Shaping a minibinder against a bacterial NTF2 family protein

The target is a bacterial protein of the nuclear transport factor 2 (NTF2) family: MDIQQLQDEFAIRKLAEQYSDAANRVDAGLFRALWTADAEWIIGPPISRQFVGLDNIVTAFDHLLNSWDFFVQLSTSAHIQVTGATATANFYVNEIARSQPDGTNSNYNLARYTDELVKVDGAWLFRKRDYRVLYLDQTPLTGTAFHVR

The starting binder has 93 residues: RRRRRRPLTEEEEEMLEEMREEFEEAKEEAEEAIEEGDEEALEEVVEEAREALDEYFDNNSSNLVSFPFNFKTQLYLLTLEYEERKERRRRRR

Backbone model:
């Protein structure tokens, strides 16, 4: 395995970590920086929505993530395949969210991202990210959420 | 950055109640279609409800959009229950 392959895989893992961090911070600016201008964000069943283009993606992100009382996603278990300036990847995600502190409208999801990535001016970006639920539990999350300093 | 969500306004609370009422009507219609085995009626009410919930998502403030997200999930789970009931009836034969 050559050095370029190692650097590319490392950068793609970092990109996915930045995605989850942007989501957990609800930081639209950080989130916007991760995508190509013509990107596609697909949310599979049960939601079944597609957002095409950077402005639409960021608007949808801002809508969704600001609506939760509590949201955290943790991404791991990567499989990455690089071919020159393009790549595909899978990441598994552990994700919880609730709409209200009493646990109303809670979701515990195990999901998989299936990604298409491109290297643009030395930086890897998402061209397509497909979110697919693998396991869904709506048991109310009644635990205590703490503020992040 | 703090992640504390602000309380809903009275206007937002009223809109949420309208969404909830509309969803409960759709859910009742879906449950009736399931009891009657009327697959076409089930598909129609779910599709109409999904479209209405997508409109709520697109046209409302960020404080409300997690609710249509969750309502869509509940409708989807009802259709999976219907498919499971169909499979159980076939296996018992």
């Amino acid at each position: 395995m050559d050095i370029q392959q190692l650097q590319d895989e490392f950068a793609i893992r970092k990109l996915a970590e930045q995605y989850s961090d942007a989501a957990n911070r609800v930081d639209a600016g950080l989130f916007r920086a991760l995508w190509t201008a013509d990107a596609e964000w697909i949310i599979g069943p049960p939601i079944s929505r597609q957002f095409v283009g950077l402005d639409n993606i960021v608007t949808a992100f801002d809508h969704l993530l600001n609506s939760w009382d509590f949201f955290v996603q943790l991404s791991t278990s990567a499989h990455i395949q690089v071919t020159g300036a393009t790549a595909t990847a899978n990441f598994y995600v552990n994700e919880i969210a609730r709409s209200q502190p009493d646990g109303t409208n809670s979701n515990y999801n195990l999901a998989r991202y299936t990604d298409e990535l491109v290297k643009v001016d030395g930086a890897w970006l998402f061209r397509k990210r497909d979110y697919r639920v693998l396991y869904l539990d709506q048991t109310p999350l009644t635990g205590t959420a703490f503020h992040v300093r | 950055r703090r992640r504390r969500r602000r309380p809903l306004t009275e206007e937002e609370e009223e809109m949420l109640e309208e969404m909830r009422e509309e969803f409960e009507e759709a859910k009742e219609e879906a449950e009736e279609a399931i009891e009657e085995g009327d697959e076409e009626a089930l598909e129609e009410v779910v599709e109409e409800a999904r479209e209405a919930l997508d409109e709520y998502f697109d046209n409302n403030s960020s404080n409300l959009v997690s609710f249509p997200f969750n309502f869509k999930t509940q409708l989807y789970l009802l259709t999976l229950e219907y498919e499971e009931r169909k499979e159980r009836r076939r296996r018992r034969r």

The site includes a target helix carrying H63, L64 and S67, the neighbouring W68 and D69, a nonpolar loop at P45, P46 and I47, and nearby R49. Target residues S99 to N105, L136 and Q138 extend the surface. The binder meets it with its second and third helices and an arginine-rich N-terminal loop. All structures and outcomes here are model predictions, and none has been checked by experiment. Each variant is built on the running best, and mutations always refer to the binder.

1. The first variant is R3H/N63F. R3 hydrogen-bonds to the backbone of target N24 and F71, while N63 grazes target N66 and S67. With both mutations in place, the target is predicted to be engaged about as well as by the starting design, which stays the running best. H3 just brushes target H147 and F63 remains peripheral, so the R3 bonds look dispensable.

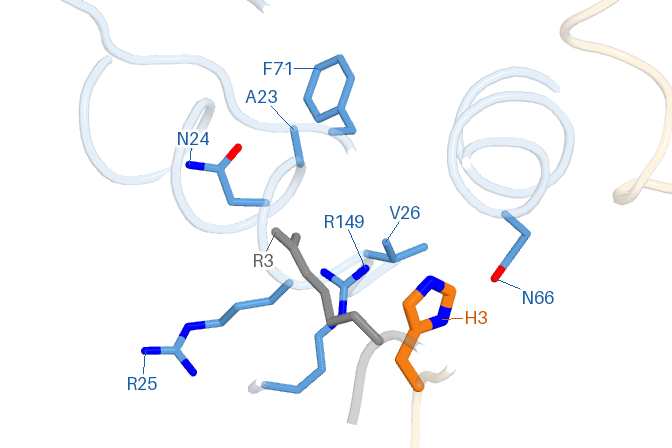
R3H near target N24, R25 and F71, with the old side chain in gray, the new one in orange and target residues in blue. Dashes in these pictures mark polar contacts in a single prediction; the text follows the consensus of the predictions, so the two can differ.

2. R4N shortens a loop residue that rests against target H147. It leaves the predicted hold on the target about as it was. N4 finds no lasting partner, suggesting that the H147 contact contributes little.

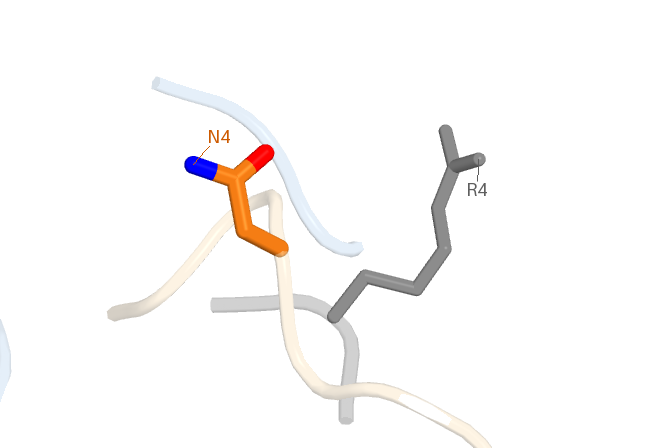
R4N, with the old binder laid onto the new pose and no target residue close enough to draw.

3. In R1K/K72Q, R1 starts out bonded to the backbone of target R25 and touching V26. K72, in the third helix, lies against target I47 and hydrogen-bonds to its backbone. The pair is likely to be strongly detrimental to binding, and no reliable pose emerges. Losing the lysine's grip on I47 is a plausible cause, but R1K could also be responsible.

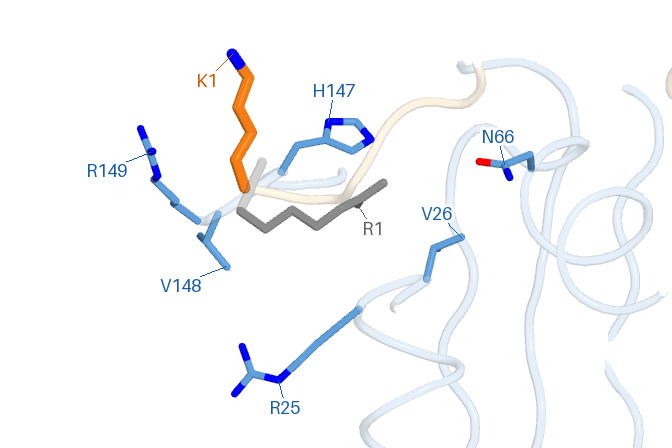
R1K near target R25, V26 and H147.

4. L77K puts a charge on a third-helix residue that touches target L136. The expected outcome for binding is essentially no change. K77 hydrogen-bonds to target Q138, and the binder gains bonds to target H63 while losing some to S67. These exchanges may cancel, and the mutation is not kept.

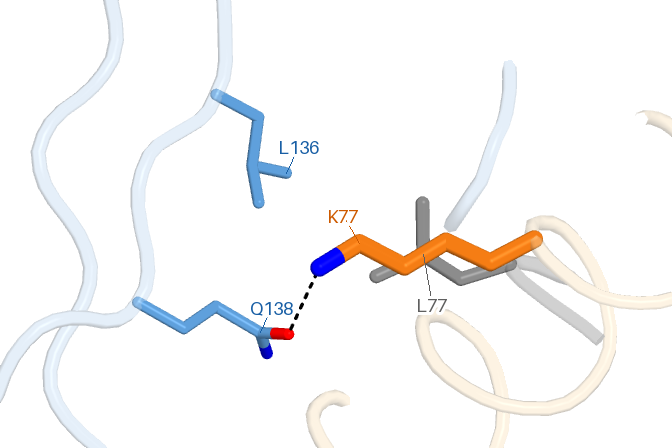
L77K beside target L136 and Q138.

5. F69I/T73S shrinks two third-helix residues. F69 sits against target I47, L64 and W68, and T73 against P46 and L136. Compared with the running best, the pair produces roughly equivalent predicted binding. I69 reaches the same partners and S73 keeps P46, so this nonpolar patch does not appear to need an aromatic ring.

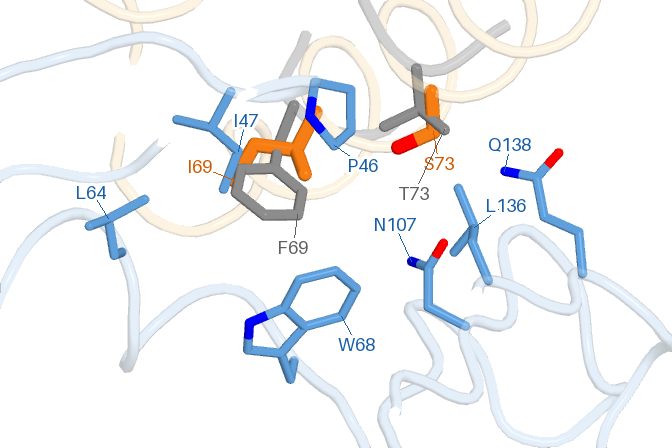
F69I/T73S among target P46, I47, L64, W68 and L136.

6. R5N replaces a loop arginine that bonds to the backbone of target S67 and S99 and lies against S67 and D69. With N5 in place, the target is predicted to be engaged about as well as before. Only the D69 contact survives, so the arginine's hydrogen bonds seem to matter little.

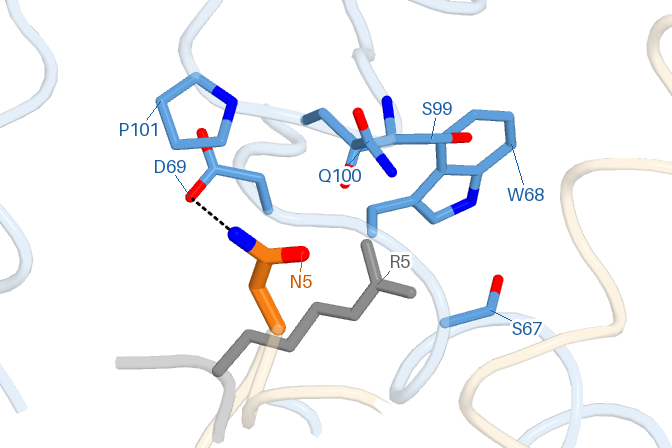
R5N near target S67, D69 and S99.

7. F57W/F67P changes a second-helix residue touching target F51 and L64, and a third-helix residue touching S99, Q100 and N105. It leaves the modelled hold much as it was. W57 spreads onto target R49 and H63, while P67 has no stable contact. A gain may offset a loss, or both mutations may be harmless.

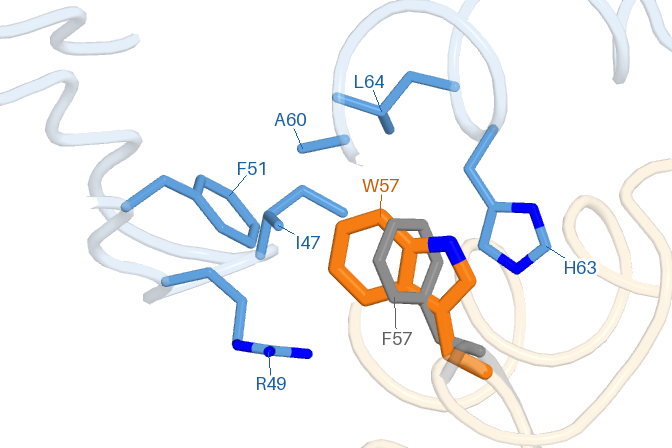
F57W beside target R49, F51, H63 and L64.

8. R5K/Y76D revisits R5 and replaces Y76, whose ring lies on target P45 and P46. The pair is likely to be very damaging to binding, and the model cannot place the binder with confidence. Since position 5 accepts asparagine, suspicion falls on Y76D: a small charged group is a poor substitute for a ring against prolines.

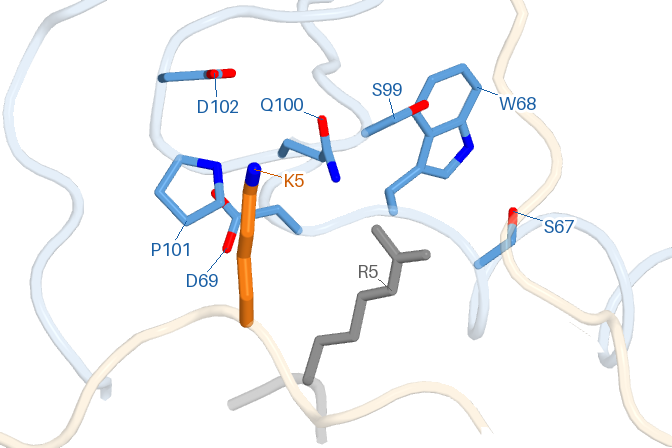
R5K laid onto the earlier design's pose, near target S67, D69 and S99.

9. Q74E adds a negative charge to a third-helix residue that skims target Q138. The predicted outcome is no real change. E74 stays at the margin, and new bonds from binder N70 to target N105 and N107 bring no evident benefit.

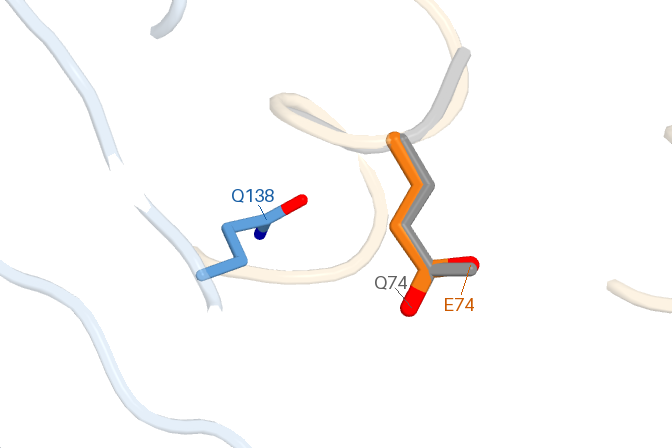
Q74E next to target Q138.

10. D54P/F69Y alters D54, which forms a salt bridge from the second helix to target R49, and F69 on the nonpolar patch. It produces far looser predicted binding, with no dependable pose. Proline removes the charge and may distort the helix, while tyrosine brings a hydroxyl to a greasy surface. Either could explain the result.

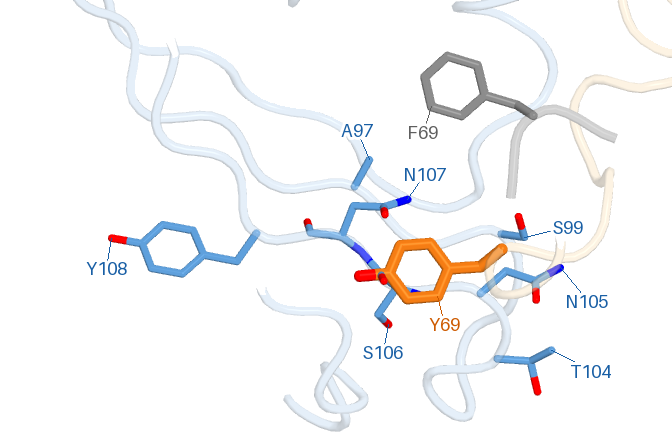
F69Y laid onto the earlier design's pose, near target S99, N105 and N107.

11. F69L acts alone on the ring that touches target I47, L64 and W68. With L69 in place, the target is predicted to be engaged better, and this becomes the running best. Leucine keeps only I47, while binder F57, N60 and S62 gain hydrogen bonds to target H63. The smaller side chain may let the binder settle more comfortably, although similar bonds do not help L77K.

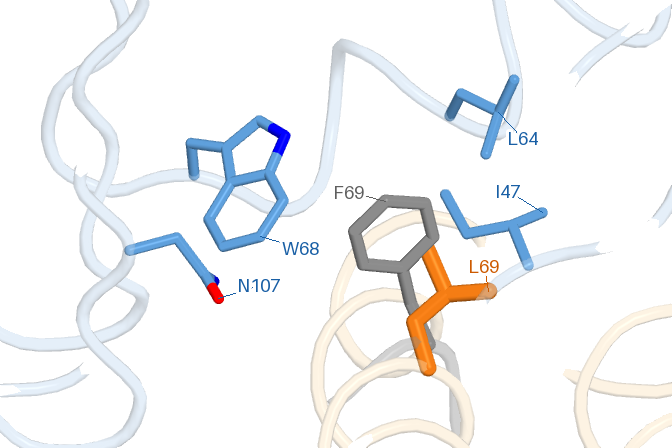
F69L among target I47, L64 and W68.

12. D58S/T73L changes D58, the binder's other salt-bridge partner for target R49, and T73, which now touches just P46. It leaves the predicted hold far looser, with no trustworthy pose. The lost charge or crowding by leucine could be to blame, and this variant cannot separate them.

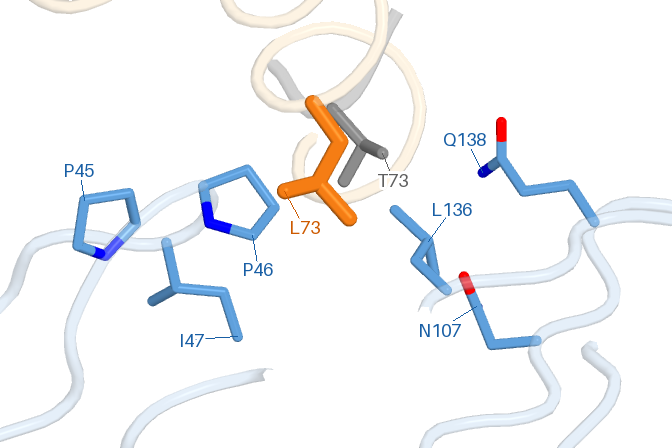
T73L laid onto the earlier design's pose, near target P45, P46 and I47.

13. V65F enlarges a third-helix residue nestled against target H63, L64 and S67. It is likely to be detrimental to binding and is not kept. F65 touches only H63, and binder N60 and S62 lose hydrogen bonds to that histidine. The ring probably holds the two helices apart.

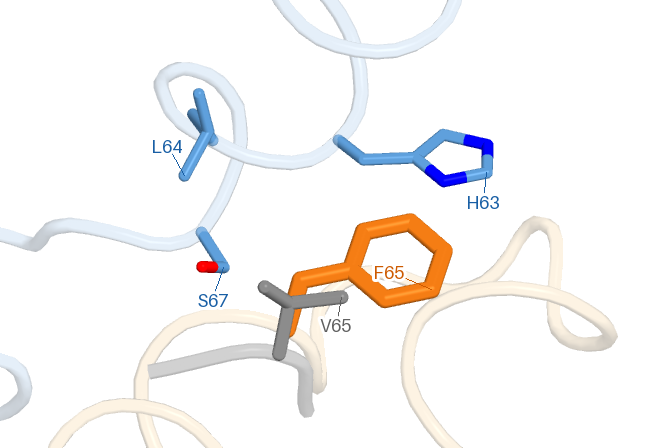
V65F facing target H63, L64 and S67.

14. R5L/S66Q changes R5, still bonded to the backbone of target S67 and S99, and third-helix S66, which bonds to both residues and touches W68. The computed outcome is an improvement, and both mutations are carried forward. L5 lies against target D69 and P101. Q66 hydrogen-bonds to S67 and stretches across W68, S99 and N105. Better packing at either position could account for the gain.

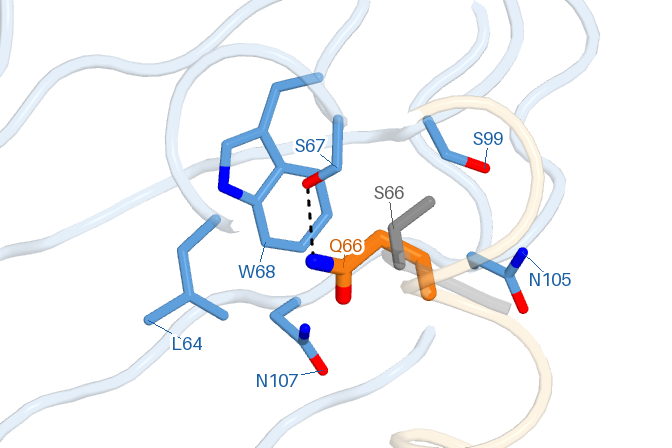
S66Q among target S67, W68, S99 and N105.

15. S62D replaces a third-helix serine that hydrogen-bonds to target H63, including its backbone, and touches N66. It produces looser predicted binding than the running best. The aspartate touches both residues but makes neither bond, and binder F57 also loses its bond to H63. Repulsion from nearby target D62 may add to the cost.

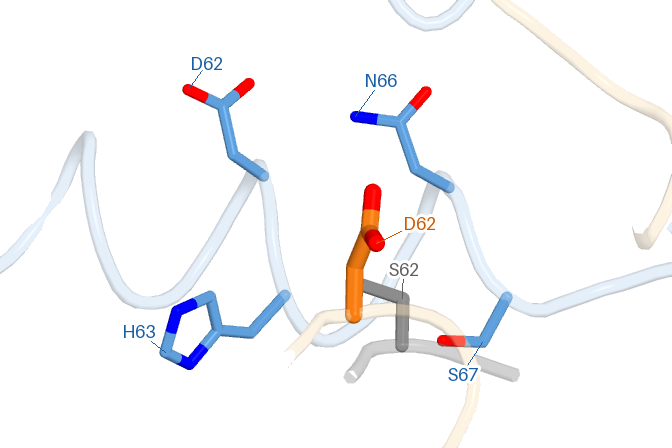
S62D near target D62, H63 and N66.

16. F67Y adds a hydroxyl to the ring resting on target T104 and N105. With it in place, predicted engagement matches the running best, which stands. Tyrosine keeps the same partners and its hydroxyl finds no bond, while binder N70 and Q74 lose their bonds to target Q138 at little apparent cost.

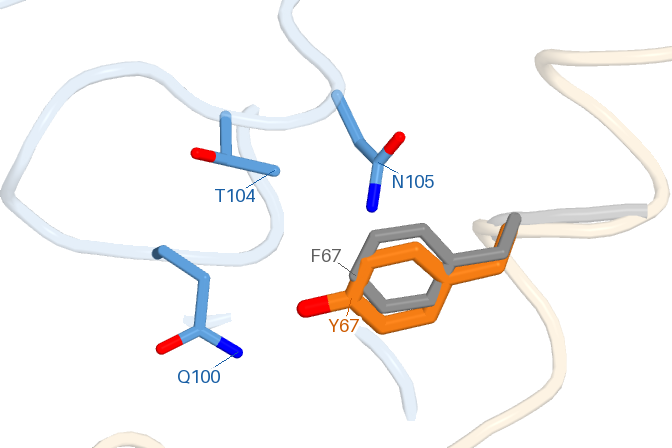
F67Y beside target Q100, T104 and N105.

17. R6E/V65A reverses the charge of a loop residue with no persistent target contact and trims V65, which touches target H63 and S67. It leaves the predicted hold tighter and becomes the running best. E6 remains unengaged, A65 touches H63, and binder S62 now packs against H63 too. A closer fit from alanine would agree with the V65F result, but a charge effect from R6E cannot be excluded.

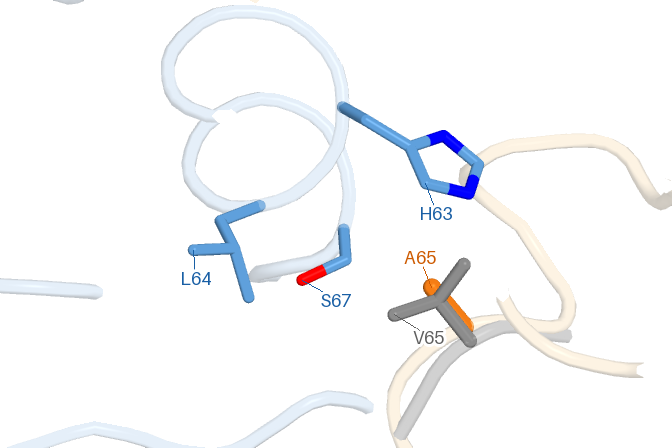
V65A facing target H63, L64 and S67.

18. T73I swaps a hydroxyl for a larger nonpolar branch at the contact with target P46. It is likely to be severely detrimental to binding, and no convincing pose is found. Serine is tolerated here in an earlier variant, whereas those with leucine or isoleucine lose their pose. The position probably needs to stay small, polar or both.

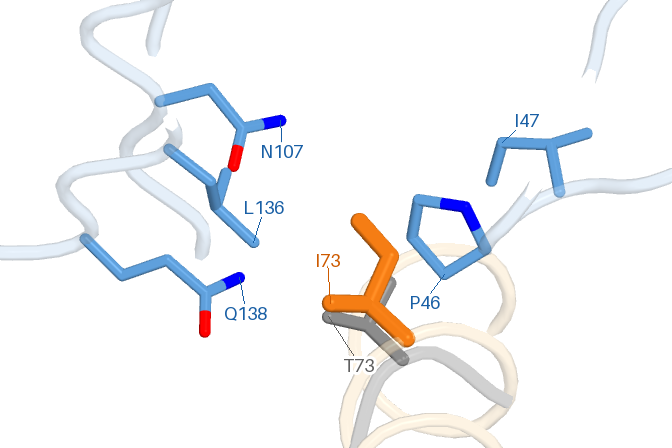
T73I laid onto the earlier design's pose, near target P46, I47 and L136.

The best design overall is variant 17, which carries R5L/R6E/V65A/S66Q/F69L. It has a confidently modelled interface and is predicted to bind far better than the start.

Its sequence is: RRRRLEPLTEEEEEMLEEMREEFEEAKEEAEEAIEEGDEEALEEVVEEAREALDEYFDNNSSNLAQFPLNFKTQLYLLTLEYEERKERRRRRR

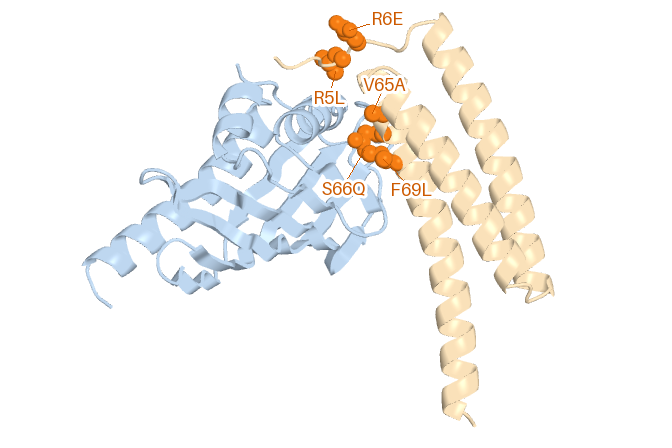
The final complex, with the target in pale blue, the binder in pale orange and side chains that differ from the start as orange spheres.

The predictions favor a close fit with modest side chains along the binder's third helix. Against the target helix, that means serine at 62 to hydrogen-bond with H63, and a small residue at 65. Against target I47 and P46, it means leucine at 69 and a small polar residue such as threonine at 73. Glutamine at 66, spanning target S67 to N105, and leucine at 5, on P101, are favored as a pair.

Binder K72 on target I47, Y76 on the prolines, and D54 and D58 on R49 are worth keeping, though the evidence comes from double mutations. F57 supplies a ring against target H63 and L64. Positions 3, 4, 63, 67, 74 and 77 look more forgiving. The clearest things to avoid are aspartate at 62, a bulky ring at 65 and a larger hydrophobic side chain at 73.